A phenylalanine on a helix is the landmark of this site: an exposed aromatic ring on the target, with acidic side chains on nearly every side. The target was a bacterial DUF2695 domain-containing protein, and the binder was a nanobody. Every structure and every outcome on this page came from computation; none of it was measured at the bench.

Target sequence: MAKNNDKAHQRALKNAWKQQQQEAFEADLPMTRPLFQLLFDYLDREVDKKGCDHSLTLTKRLLAERGVENAEAVIAWLNDNGGYCDCEVLFNVEEKFE

Starting nanobody: QVQLQESGGGLVQAGGSLRLSCAASGRTDSIALMGWFRKAPGKEREFVAAIFWRSGSTYYADSVKGRFAFSRDNAKNTVYLQMNSLKPEDTAVYYCVAARPGERFRRNKDDADYWGQGTQVTVSS

Numbering runs sequentially along each chain as shown, so the nanobody numbers follow no antibody scheme.

The landmark is the target's Phe91. In the starting model, the binder's Leu33, Phe47, Ala50, Phe52 and Tyr59 all leaned on it. Around it lay the target's Asp41, Asp44, Asp48, Glu94 and Glu95, and the binder met some of these with arginines: Arg54 paired with Asp48, Arg104 with Asp41, Asp44 and Glu94, and Arg106 with Glu94. Each trial below was compared with the running best, which at first was this starting design.

### Trial 1: Arg54 to Tyr, Ser55 to Thr

Both mutations fell in CDR2. Arg54 formed a salt bridge with the target's Asp48 and also reached it with a backbone hydrogen bond. The side chain of Ser55 hydrogen-bonded to the backbone of Val47, and its own backbone bonded to that of Asp48.

The double mutant was predicted to bind the target far less avidly than the running best, so the starting design stayed in place. The model gave no trustworthy position for either new side chain. One likely factor is that tyrosine has no positive charge to offer Asp48, but the two mutations were not separated.

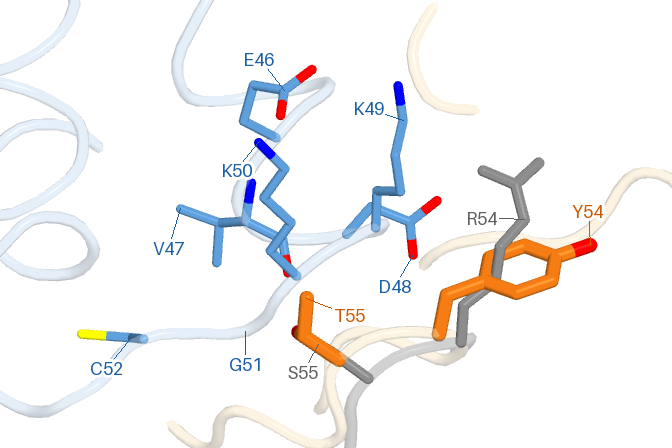
Arg54 to Tyr and Ser55 to Thr laid onto the earlier pose, with the old side chains in gray, the new ones in orange, and target residues including Val47, Asp48 and Lys49 in blue. Dashes in these pictures mark polar contacts in a single prediction; some don't hold up in repeat predictions, and the text doesn't count them.

### Trial 2: Ser57 to Arg, Gly102 to Trp

Ser57, in CDR2, hydrogen-bonded through its side chain to the backbone of the target's Cys52. Gly102, in CDR3, made only slight contact with Asp44.

Log entry for the pair: binder likely looser than the running best, which was kept. Neither new residue could be placed with confidence. Both mutations put a large side chain where a small one had been, so crowding is a possible cause, though the model did not show it and could not say which mutation mattered more.

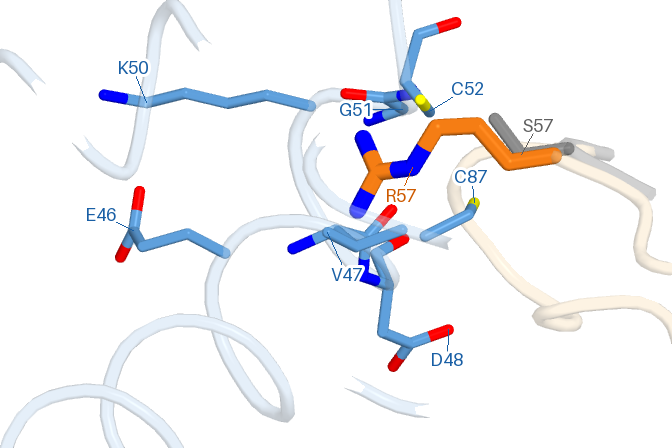
Ser57 to Arg laid onto the earlier pose, near the target's Asp48, Gly51 and Cys52.

### Trial 3: Ala32 to Lys, Arg107 to Pro

Ala32, in CDR1, had a marginal contact with the target's Asp48. Arg107, in CDR3, hydrogen-bonded to Asn92.

Effect of the change on the binder's hold on the target: tighter, by prediction. Both mutations were carried forward. Lys32 formed a salt bridge with Asp44, and Pro107 rested against Phe91. Elsewhere, the binder's Phe105 now met Phe91, Tyr59 touched Glu88 and Arg106 paired with Glu98, while Phe47 lost its contact with Phe91. A new positive charge facing an acid and more nonpolar cover on Phe91 both fit the result, but the trial cannot divide the credit.

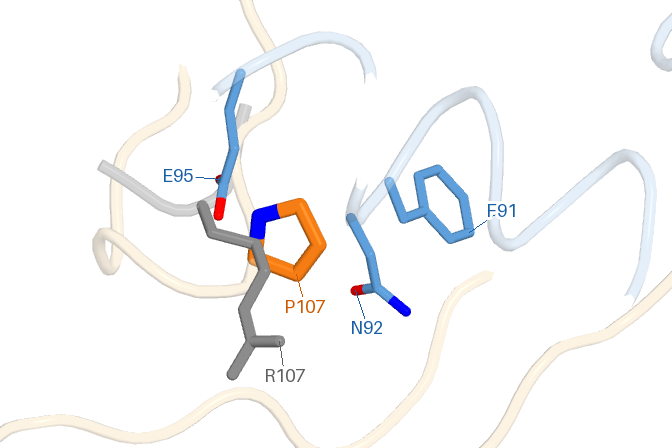
Arg107 to Pro beside the target's Phe91, Asn92 and Glu95.

### Trial 4: Phe52 to Trp

Phe52, in CDR2, lay against the target's Val47, Asp48 and Phe91.

This mutant was expected to bind the target more avidly than the running best, and Trp52 was carried forward. It kept all three of the old contacts and added Cys87 and Leu90. The likely reason is size: tryptophan is the larger aromatic and covered more of the nonpolar surface around Phe91.

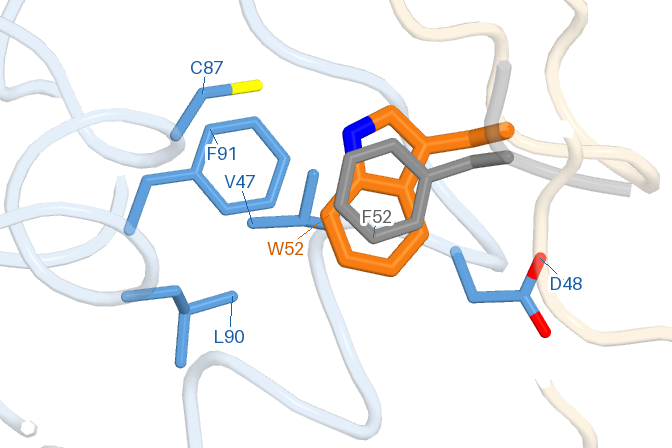
Phe52 to Trp against the target's Val47, Asp48, Cys87, Leu90 and Phe91.

### Trial 5: Glu103 to Ser

Glu103, in CDR3, had no lasting contact with the target. Its neighbor Arg104 faced the acidic patch.

Log entry for Glu103 to Ser: binder likely tighter than the running best. Ser103 was carried forward. The serine itself only grazed Asp44. The larger change was next door, where Arg104 now formed salt bridges with Asp41 and Asp44 and lay along Asp44, while Ala50 lost its contact with Phe91. Removing a negative charge close to the target's acids probably helped, perhaps by leaving Arg104 freer to pair with them.

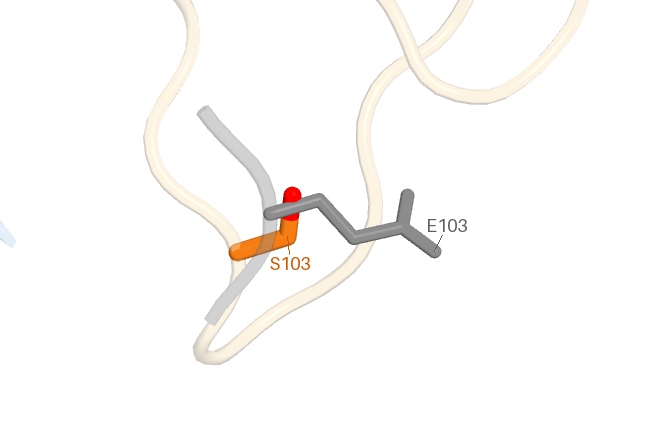
Glu103 to Ser in CDR3, with no target residue close enough to be drawn.

### Trial 6: Phe105 to Tyr, Arg106 to Lys

Phe105 lay on the target's Phe91. Arg106 ran along Glu94 and formed salt bridges with Glu94 and Glu98. Both mutations kept the general character of the residue, aromatic in one case and positively charged in the other.

Effect on the binder's hold on the target: much looser, by prediction. The running best was unchanged. Tyr105 still met Phe91, and Lys106 kept both salt bridges while also touching Glu95. What disappeared was at Asn108, which lost its hydrogen bonds to Asn92 and to the backbone of Phe91. Those losses may have contributed, but the contacts do not fully explain so large a drop, and the mutations were not tested apart.

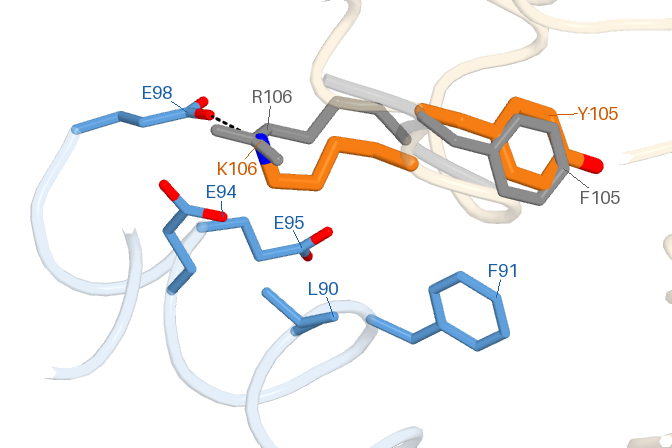
Phe105 to Tyr and Arg106 to Lys near the target's Phe91, Glu94, Glu95 and Glu98.

### Trial 7: Arg106 to Asn

This trial changed position 106 alone. As before, Arg106 paired with the target's Glu94 and Glu98.

The asparagine mutant was predicted to bind the target less avidly than the running best and was not kept. Asn106 hydrogen-bonded to Glu95, and Ser55 gained a bond to the backbone of Val47. Against that, Tyr59 lost its hydrogen bond to Glu88, and Asn108 no longer lay against Glu95. Asparagine is neutral, so the likely cost was the pair of salt bridges.

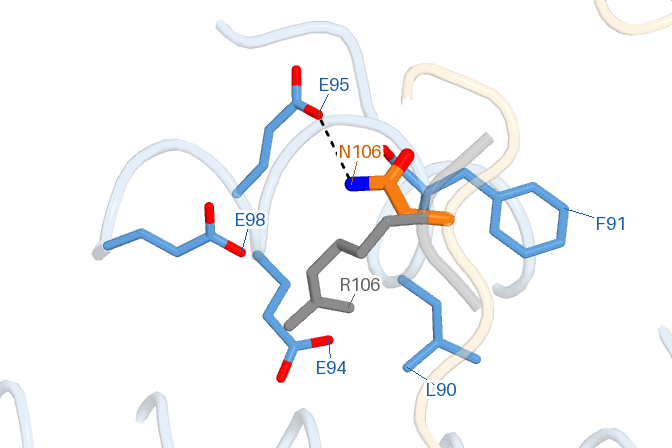
Arg106 to Asn near the target's Glu94, Glu95 and Glu98.

### Trial 8: Lys32 to Ile, Ser55 to Gly

Lys32, gained in Trial 3, formed a salt bridge with the target's Asp44 and lay against Asp48. Ser55 shared a backbone-to-backbone hydrogen bond with Asp48.

Log entry for the pair: binder likely much looser than the running best, which stayed as it was. The model did not settle on a reliable pose for either new residue. Isoleucine cannot pair with an acid, which probably counted against it, but the share due to glycine is unknown.

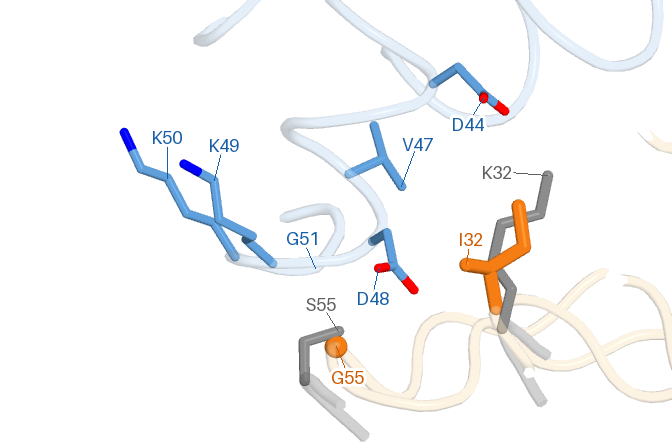
Lys32 to Ile and Ser55 to Gly laid onto the earlier pose, near the target's Asp44, Val47 and Asp48.

### Trial 9: Ser55 to Tyr

Here position 55 was changed by itself. Ser55 was still held to Asp48 of the target, backbone to backbone.

Effect of the change on the binder's hold on the target: predicted to be much looser. Ser55 was retained. Tyr55 spread over Lys49, Lys50 and Gly51, but the backbone bond to Asp48 was gone. The bulk of the tyrosine probably disturbed a close fit, and the new contacts did not make up for it.

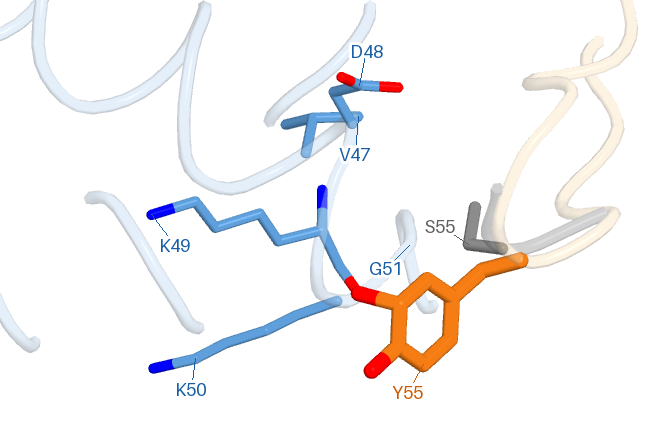
Ser55 to Tyr beside the target's Asp48, Lys49, Lys50 and Gly51.

### Trial 10: Arg106 to Ser

Position 106 came up again, with Arg106 still paired with the target's Glu94 and Glu98.

The serine mutant was expected to bind the target less avidly than the running best, and Arg106 remained. Ser106 hydrogen-bonded to Glu95, and Ser55 again gained a bond to the backbone of Val47, while Tyr59 lost its contact with Cys87. As with asparagine, a short neutral side chain could not replace the salt bridges, which is the likeliest reason.

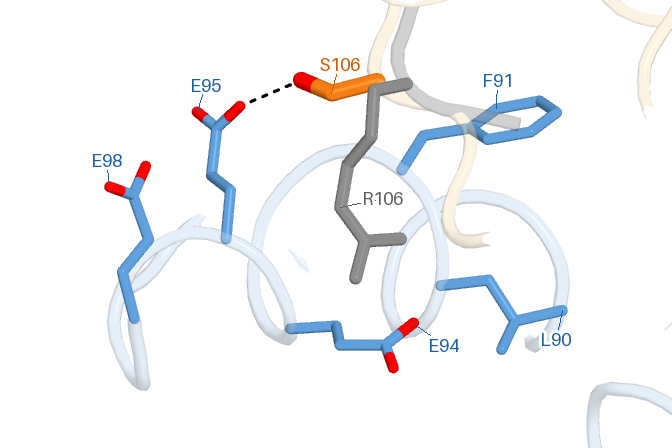
Arg106 to Ser near the target's Glu94, Glu95 and Glu98.

### Trial 11: Phe105 to Lys

Phe105 of the binder lay on Phe91 of the target, aromatic against aromatic.

Log entry for Phe105 to Lys: binder likely much looser than the running best, which did not change. Lys105 kept no lasting contact with the target. Arg106 moved onto Phe91, but Pro107 left it, Tyr59 lost Cys87, and Asn108 lost its hydrogen bond to Asn92. The likely cause is the loss of an aromatic, nonpolar partner for Phe91.

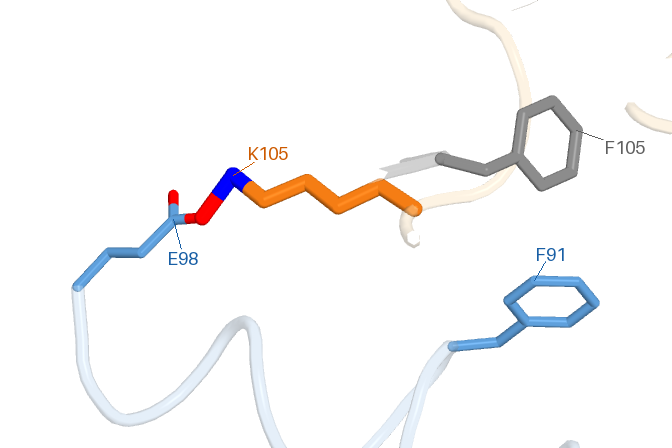
Phe105 to Lys near the target's Phe91 and Glu98.

### Trial 12: Ser55 to Arg, Ser103 to Phe

Ser55 held its backbone bond to the target's Asp48, and Ser103 just grazed Asp44.

Effect on the binder's hold on the target: much looser, by prediction. Neither mutation was kept. The binder sat differently on the target in this model. Arg55 formed salt bridges with Asp41, Asp44 and Glu94 and lay against Phe40, while Phe103 had only faint contact with Asn92 and Glu95. Extra salt bridges evidently did not offset the loss of the earlier arrangement in the prediction, and the two mutations cannot be told apart.

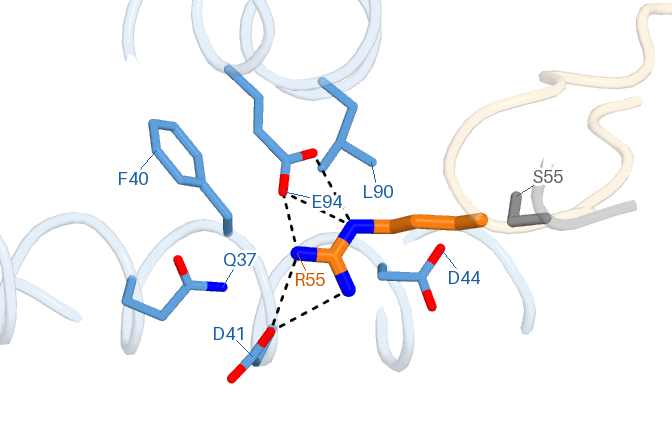
Ser55 to Arg in the new pose with the old binder laid over it, near the target's Phe40, Asp41, Asp44 and Glu94.

### Trial 13: Phe105 to Arg

Phe105 was again in its place on the target's Phe91, this time exchanged for a longer charged residue.

The arginine mutant was predicted to bind the target far less avidly than the running best, so Phe105 stayed. Arg105 did form a salt bridge with Glu98, and Arg106 shifted onto Phe91. Pro107 lost Phe91, Tyr59 lost Cys87, and Asn108 lost its bond to the backbone of Phe91. A salt bridge at the edge was probably a poor trade for aromatic contact at the center.

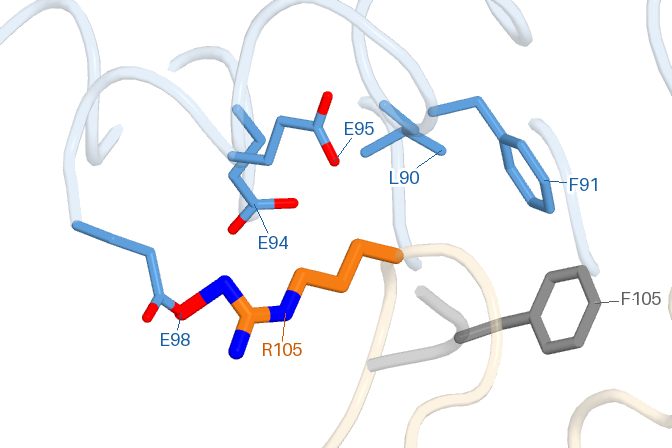
Phe105 to Arg near the target's Phe91, Glu94 and Glu98.

### Trial 14: Ser103 to Arg

Ser103, gained in Trial 5, touched Asp44 of the target only lightly.

Log entry for Ser103 to Arg: binder likely much looser than the running best, which was kept. Arg103 found no lasting partner. Ala50 regained Phe91, Ser55 bonded to the backbone of Val47, and Tyr59 exchanged its bond to Glu88 for one to Asn92. However, Phe105 came off Phe91, and Asn108 lost that residue's backbone. Charge alone would have favored arginine here, so its size may have upset the loop.

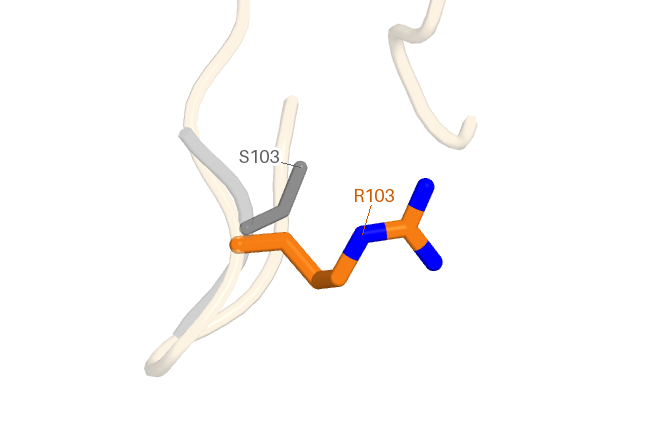
Ser103 to Arg in CDR3, with no target residue close enough to be drawn.

### Trial 15: Arg104 to Glu

Arg104 formed salt bridges with the target's Asp41, Asp44 and Glu94 and lay along the last two.

Effect of the change on the binder's hold on the target: predicted to be much looser. Arg104 stayed. The model offered no dependable pose for Glu104. The likely reason is plain: a negative charge replaced a positive one among three acids.

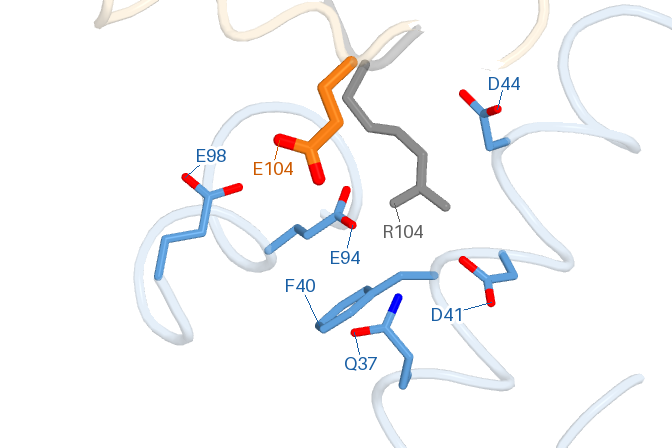
Arg104 to Glu laid onto the earlier pose, among the target's Asp41, Asp44 and Glu94.

### Trial 16: Gly102 to Leu, Asn108 to Gln

Gly102 had no lasting contact with the target. Asn108 hydrogen-bonded to Asn92, Glu95 and the backbone of Phe91, and lay against Glu95.

The double mutant was expected to bind the target far less avidly than the running best and was not kept. Leu102 still touched nothing for long. Gln108 kept Asn92 and its contact with Glu95 but lost the other two hydrogen bonds. Ser55 lost its backbone bond to Asp48, and Arg104 no longer lay along Asp44. The longer side chain at 108 may have fitted less well, but the part played by Leu102 is unresolved.

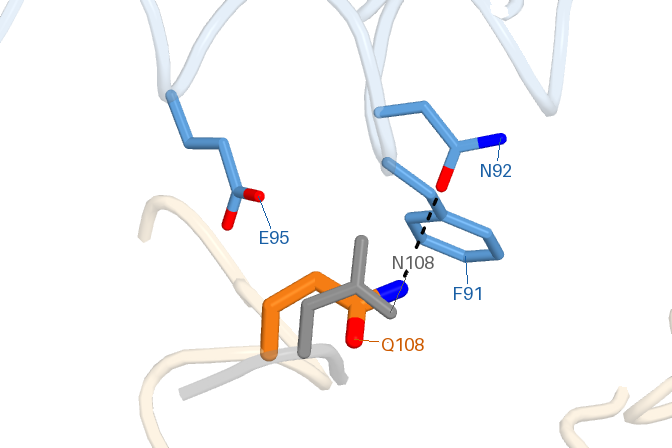
Asn108 to Gln near the target's Phe91, Asn92 and Glu95.

### The overall best

The best design was the one reached in Trial 5, carrying Lys32, Trp52, Ser103 and Pro107. It was predicted to bind far better than the starting nanobody, with a confidently modelled interface.

Final nanobody: QVQLQESGGGLVQAGGSLRLSCAASGRTDSIKLMGWFRKAPGKEREFVAAIWWRSGSTYYADSVKGRFAFSRDNAKNTVYLQMNSLKPEDTAVYYCVAARPGSRFRPNKDDADYWGQGTQVTVSS

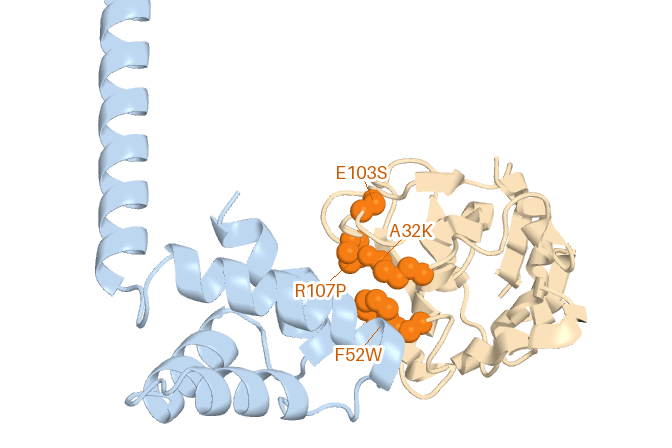
The whole final complex, with the target in pale blue, the nanobody in pale orange, and the side chains that differ from the start as orange spheres.

### What this target wants from a binder

The predictions favor aromatic, nonpolar cover over the target's Phe91. Position 52 did better with tryptophan than with phenylalanine. Position 105 favored phenylalanine: lysine and arginine each cost a great deal alone, and tyrosine failed only in company with another mutation. Pro107 also touched Phe91, but its benefit was never separated from that of Lys32.

Around that center, they favor positive charge facing the acids. Arg104 should not become glutamate, and Arg106 was better than asparagine or serine. Lysine at 106 remains unclear, since it was tried only alongside Tyr105. Lys32 and Arg54 fit the same pattern, though only paired mutations tested them.

Position 55 favored a small serine. Tyrosine was much worse alone, and threonine, glycine and arginine all appeared in pairs that did badly. Position 103 favored serine over both glutamate and arginine, so adding positive charge everywhere is not the lesson. Asn108 and Ser57 made useful-looking hydrogen bonds, but their replacements were also tested only in pairs. Overall, the predictions advise against negative charge near the acidic patch, charged residues in place of Phe105, and bulk at position 55.